Minibinder substitutions against a bacterial 4'-phosphopantetheinyl transferase superfamily protein

The target is a 4'-phosphopantetheinyl transferase superfamily protein from bacteria.

Target sequence: MTLLTLQVTPGVWVARGERGRWARPDPHPHDRAAAALLPRWRVQEFLASRALLRHLLRTTLPELADEPVLAEEQGRPVLAGAPGTGISISHDGDAVAVAVARHRQVGVDVQQPPDSVPDALLRRCLGTHTPQVATLPQRTRAAEFAWVWTAQEACVKAAGTGLSGRPWAIDIRPGRRRGQWHDFQWISLRDLSRTPLSCAFSAPRPDLDTS

Starting binder sequence: MKKRKKSEFRFILKFLYRLLFYGGFSGGFYRRILRKAKKAKNIKELEKALDEVFDEAAKEKER

Co-folded model of the target and the binder:
Amino acid sequence: MTLLTLQVTPGVWVARGERGRWARPDPHPHDRAAAALLPRWRVQEFLASRALLRHLLRTTLPELADEPVLAEEQGRPVLAGAPGTGISISHDGDAVAVAVARHRQVGVDVQQPPDSVPDALLRRCLGTHTPQVATLPQRTRAAEFAWVWTAQEACVKAAGTGLSGRPWAIDIRPGRRRGQWHDFQWISLRDLSRTPLSCAFSAPRPDLDTS
Amino acid sequence: MKKRKKSEFRFILKFLYRLLFYGGFSGGFYRRILRKAKKAKNIKELEKALDEVFDEAAKEKER
């Protein structure tokens, strides 16, 4: 699977790769140490996502590429020496995705669609938009659910709220490529990623020159 | 369980675990739902567990 790297807006970068290719035999020492604390079944996906994150950092913010990644406070990772630099990590099956944001909060989510999605889940997350997709072929419907959910999840990850942000209630219309929720913008990387992949980031802040 | 239904079952289960892990629920609630998920024999039982999680999350708005 080809590495995808994209600057989605100035100062916000996303990368997506394949778990097997990124689960390298020589992980960064900080990541190896953190992985030693994990159950064995989590280790490959953890190390793959960390390797991809450090690769993205080396090509965007190289001074941060060796920073320890600390434990989540609400599931959100943080760079030890640069808490103002947003990072986000997601993986699903063979897909891994990461985001890095200079001076912004950021969230990223990747979701491999199932062959079909249960009707109850579709209704819960698509809400009033469910009829729009309910008549589509099963695989198309499942793909569209995954696209909407990745945008919803990216938003709450960027906000750092977890489920208290109620990702299922974020109004995202099927087919949309971008939008806004609260102080966040979100972008679904349709046409660029075969696997559903979305990123959300905080709104631009006033520049330091404007005060 | 057929291959397609196995795929849906695993997807709902994965989805449920993500909600539980990141949802900030009480330990009692978390363990109760985890037990239901582990004992679930079909998609309908997982859907019931999901509904409980969605309903509980609706009560736990950020303060």

All structures and binding outcomes here are computational predictions, not measured results.

Step 1. S7M/F54W ranks far lower than the starting design. In that design, F54 on the binder's helix 3 rests against target L121, R124 and W168, while S7 on helix 1 only grazes target D115. The variant cannot be placed on the target with confidence. Tryptophan may be too bulky for the F54 site, but the effects of the two substitutions cannot be separated, and neither is kept.

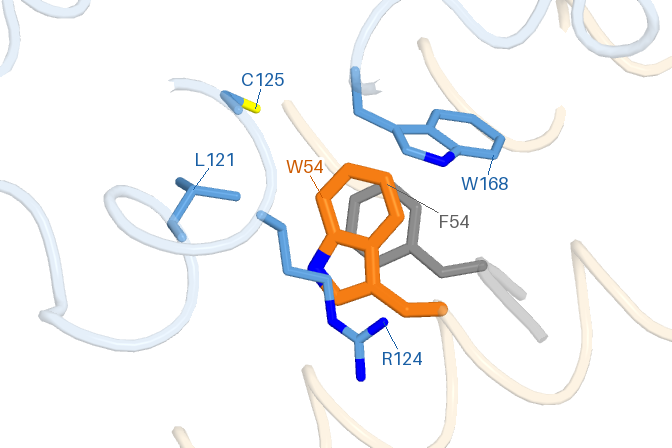
F54W beside target L121, R124 and W168, with the old side chain in gray, the new one in orange and the target's residues in blue. These views use one predicted model apiece and draw its polar contacts as dashes; some don't hold up in repeat predictions, and the text doesn't count them.

Step 2. With F11W/G23W, predicted affinity falls relative to the starting design. Binder F11, on helix 1, lies among target Q111, P114, L121 and F145, and G23, in the loop after that helix, just brushes target L163. Both substitutions add a large indole ring, so crowding is plausible, but there is no reliable bound structure to show it. The pair is dropped.

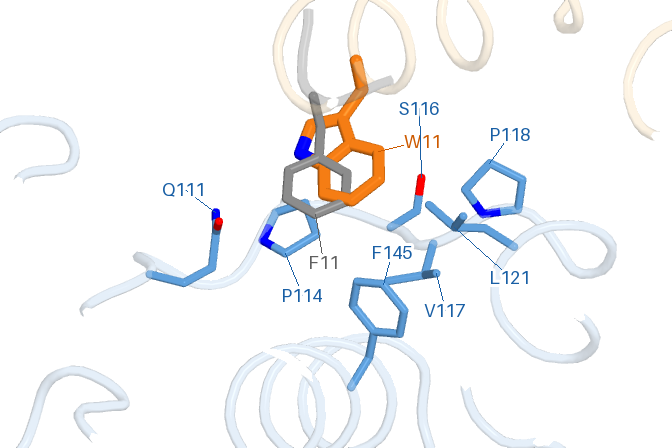
F11W among target Q111, P114, L121 and F145.

Step 3. R4Q/F54Y is predicted to bind more weakly than the starting design and is not kept. It removes the charge of binder R4, which lies against target Q138 from helix 1, and adds a hydroxyl to the ring that meets target L121, R124 and W168. Burying a hydroxyl without a partner is generally costly, though the variant's placement is too uncertain to tell whether that happens here.

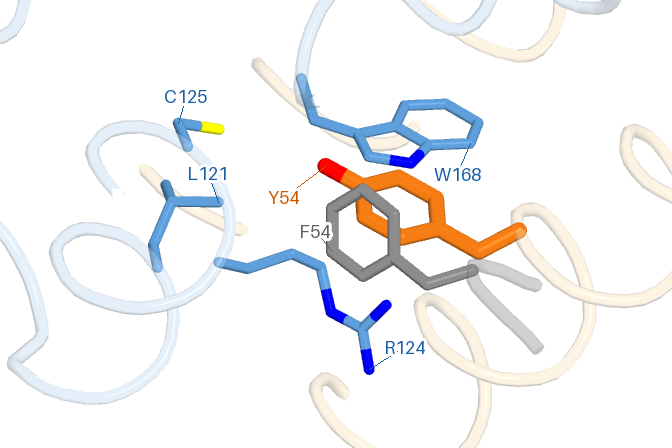
F54Y with target L121, R124, C125 and W168.

Step 4. F11I alone is predicted to diminish binding, so the starting design stays. Isoleucine is hydrophobic like phenylalanine, but it is shorter and branches close to the backbone. No dependable complex emerges for the variant. The result suggests that hydrophobicity is not enough at the patch formed by target Q111, P114, L121 and F145, where the reach and flat shape of a phenyl ring may matter.

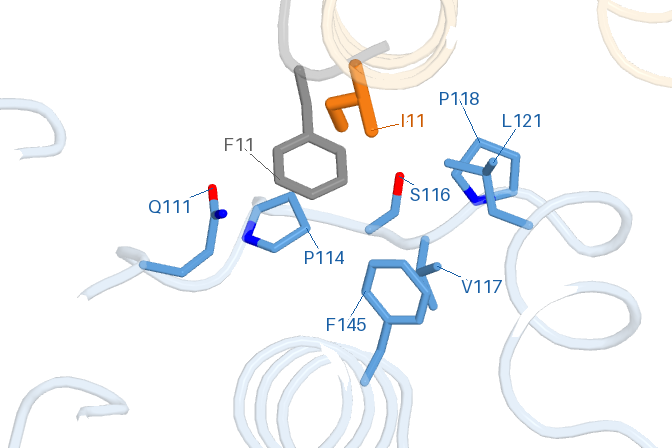
F11I with target Q111, P114, L121 and F145 around it.

Step 5. Predicted affinity is far lower for F25Y/F54Y than for the starting design. Binder F25, in the loop, originally leans on target L163, so both substitutions bring a polar hydroxyl to largely nonpolar contacts. The new contacts cannot be trusted. The drop is larger than in step 3, which also includes F54Y, but the accompanying substitution differs and neither step isolates a cause. Both tyrosines are discarded.

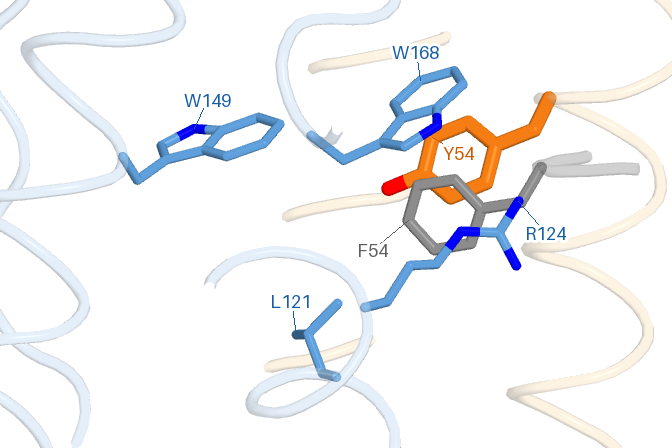
F54Y near target L121, R124, W149 and W168.

Step 6. S7T/F54V is predicted to bind far more weakly than the starting design, which is retained. Valine probably cannot span target L121, R124 and W168 as the binder's phenylalanine does. Threonine and valine are also both beta-branched, which tends to destabilize helices. Either effect could contribute, and the model settles on no clear binding arrangement.

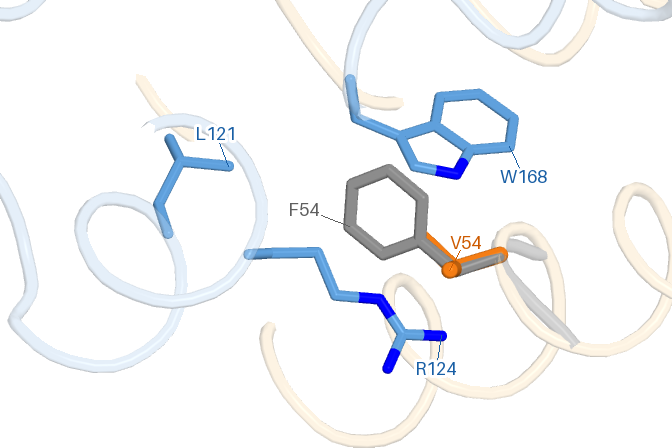
F54V, with the variant laid onto the earlier design's pose, beside target L121, R124 and W168.

Step 7. E8S/F54W ranks far lower, leaving the starting design as the best design so far. Binder E8, on helix 1, hydrogen-bonds to target S116, and serine may be too short to do the same. The variant's position on the target is again uncertain. Every step that replaces F54 has ranked lower, which points to a preference for phenylalanine, although each also carries a second substitution.

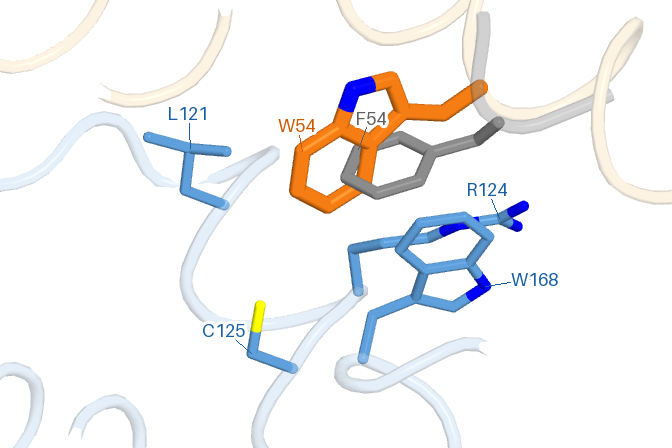
F54W shown with target L121, R124, C125 and W168.

Step 8. G23N ranks higher than the starting design. Where the binder's loop glycine hardly reaches target L163, asparagine sits against it, and this added contact may account for the gain. Elsewhere, binder E8 picks up target V117 and binder K61 picks up target S164. Binder F11 and F54 lose contact with target L121, as does binder A57 with target W168. G23N is carried forward in the best design so far.

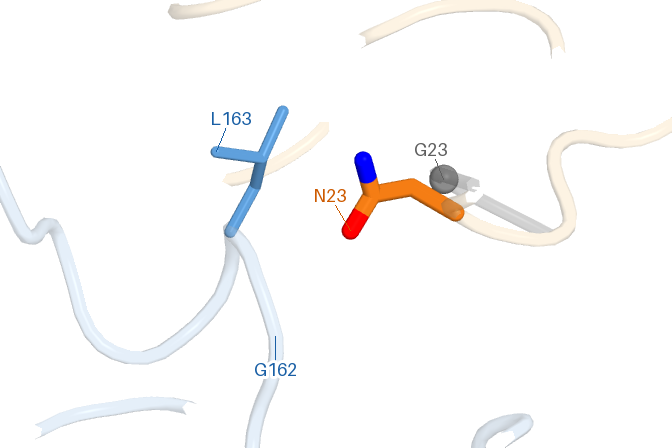
G23N, with the old binder laid onto the new pose, next to target G162 and L163.

Step 9. With F11Q/F15W, predicted affinity falls sharply from that of the G23N design. Binder Q11 gives up the phenylalanine's contacts with target Q111, P114 and F145 and only skims D115 and S116. One helical turn along, binder W15 still meets target L121, F145 and W149, as F15 does. The binder shifts, its E8 losing the hydrogen bond to target S116 and its E47 gaining a salt bridge to target R123. Loss of the F11 ring is a plausible cause, consistent with step 4, but the larger W15 may also displace the helix. Neither is kept.

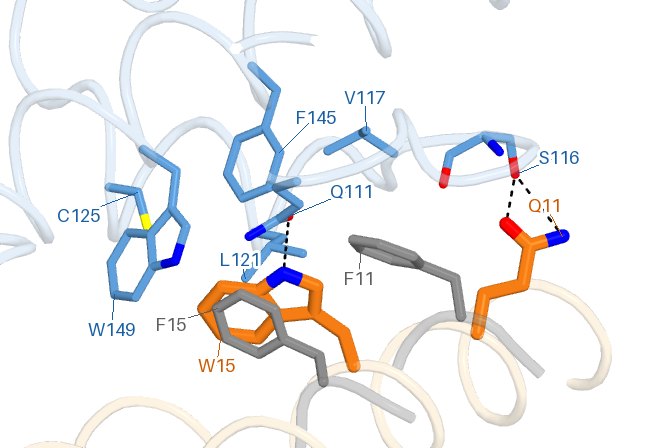
F11Q/F15W with target Q111, S116, L121, F145 and W149.

Step 10. R4E is predicted to diminish binding relative to the best design so far and is dropped. In the G23N design, binder R4 hydrogen-bonds to target S116 while sitting near the like charge of target R141. Glutamate removes that repulsion but loses the hydrogen bond, lying against target Q138 instead. Binder F11 also loses target Q111, and binder R18 loses its hydrogen bond to the backbone of target H91. These losses appear to outweigh any benefit of reversing the charge.

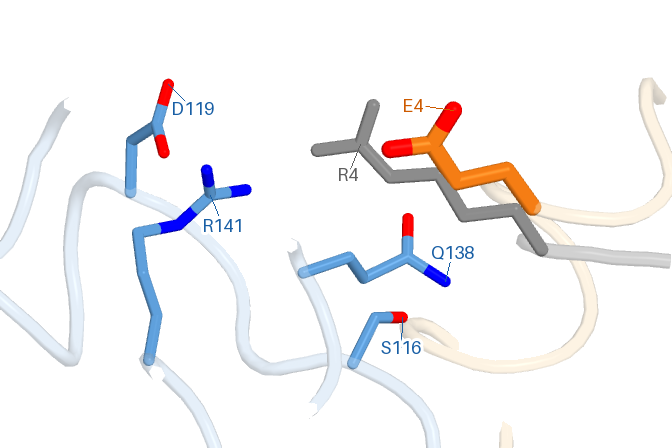
R4E near target S116, Q138 and R141.

Step 11. With E47V, predicted affinity is lower than for the G23N design. Binder E47, on helix 3, makes only glancing contact with target P118 and A120, whereas valine settles against A120. Binder F11, N23 and A57 gain contact with target L121, G162 and W168 respectively, and binder E8 loses target V117. These contacts do not explain the decline. Valine's low helix propensity is one possible reason, and E47 stays.

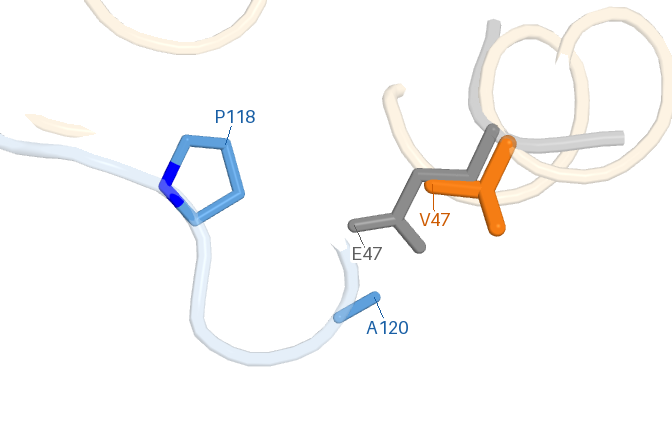
E47V beside target P118 and A120.

Step 12. R4M/Y22F ranks lower than the best design so far and is set aside. Binder M4 lies against target Q138 and lacks the arginine's hydrogen bond to target S116. At the other end of helix 1, binder Y22 rests on target R42 and hydrogen-bonds to it, while F22 has only a faint contact with target Q74. Each substitution removes a polar interaction, so either or both may be responsible.

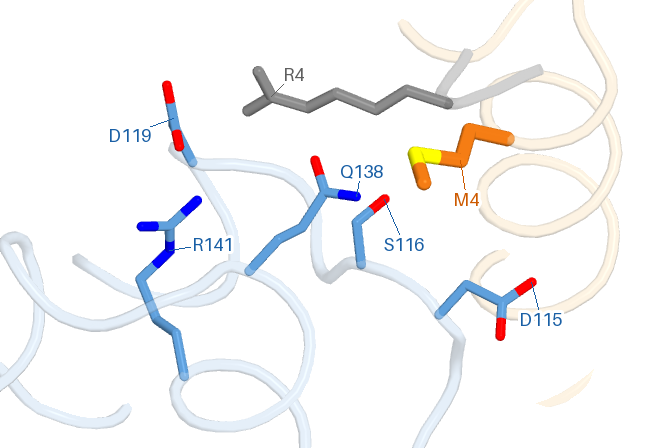
R4M with target D115, S116, Q138 and R141.

Step 13. K61G leaves predicted affinity about the same. Binder K61, near the end of helix 3, touches target S164, and glycine retains little of that contact. Binder F11 regains target L121, while binder D55 loses its salt bridge to target R124. The lysine side chain seems to contribute little overall. The G23N design remains the best design so far.

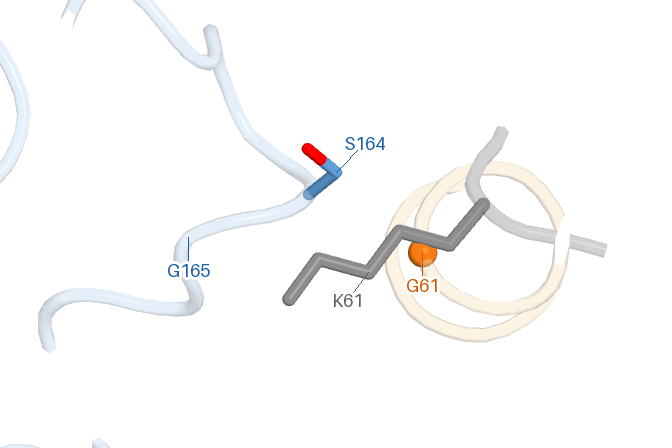
K61G next to target S164 and G165.

Step 14. S7Q/G24K is predicted to boost binding over the G23N design. Binder S7 scarcely reaches target D115 and S116, but the longer glutamine lies against D115 and hydrogen-bonds to it. In the loop, binder G24 has no steady contact, whereas K24 runs along target E73 and Q74 and hydrogen-bonds to the E73 backbone. Binder F11 also gains target L121, and binder I43 gains target P118. Both longer side chains plausibly help by reaching polar partners, though their shares are unknown. Both are carried forward.

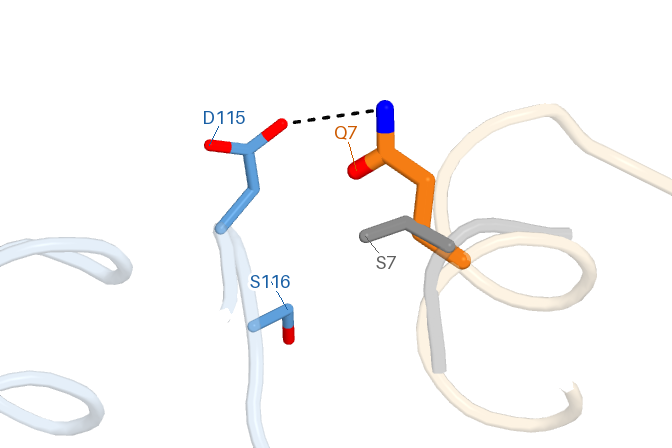
S7Q beside target D115 and S116.

Step 15. R18K/K61G is predicted to bind more tightly than the best design so far, and both substitutions are kept. Binder R18, on helix 1, forms a salt bridge with target D92 and hydrogen-bonds to the backbone of target H91 and V110. Lysine keeps the D92 bridge and the H91 bond but not the bond to V110, and binder F11 loses target Q111. Binder position 61 only grazes target S164, before and after. Since K61G alone makes little difference in step 13, R18K is the likelier source of the gain, although the surrounding sequence now differs. The contacts do not show why lysine would be favored.

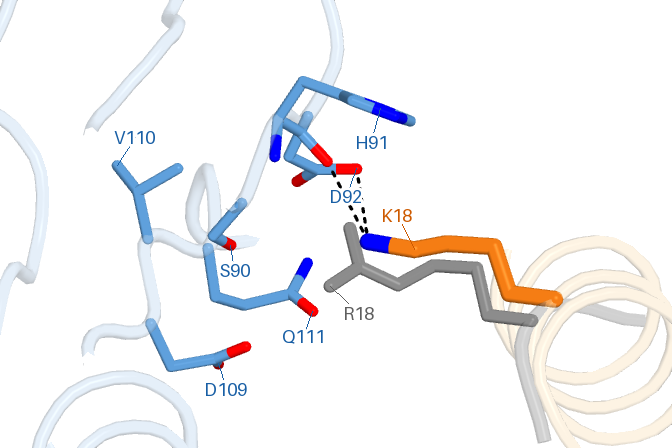
R18K among target H91, D92, D109, V110 and Q111.

The best design overall carries S7Q/R18K/G23N/G24K/K61G. It ranks far higher than the starting design, and its interface is predicted with confidence.

Final binder sequence: MKKRKKQEFRFILKFLYKLLFYNKFSGGFYRRILRKAKKAKNIKELEKALDEVFDEAAKEGER

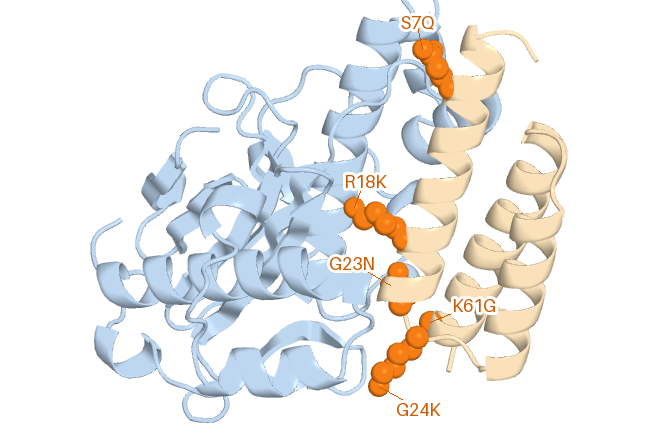
The whole final complex, with the target in pale blue, the binder in pale orange and the side chains that differ from the start as orange spheres.

The predictions favor a binder with a core of phenylalanines. Binder F11 and F15 cover the hydrophobic surface formed by target P114, L121, F145 and W149, binder F54 meets target R124 and W168, and binder F25 joins L19 against target L163. The evidence is most direct for F11, the only one of these replaced on its own.

Around that core, the predictions favor polar side chains that can reach a partner. On helix 1 these are Q7 for target D115, E8 for target S116, K18 for target D92 and the H91 backbone, and Y22 for target R42 and E45. In the loop, binder N23 and K24 hydrogen-bond to the backbone of target L163 and E73 respectively. On helix 3, the acidic D51 and D55 form salt bridges with target R124, and position 61 appears to need no side chain.

The predictions argue against making the core phenylalanines larger, smaller or more polar, with the caution that most of those substitutions come in pairs. They also disfavor valine at binder position 47 and the replacements tried for binder R4, despite its closeness to target R141. On this target, removing a like charge or adding a nonpolar contact does not by itself ensure higher predicted affinity.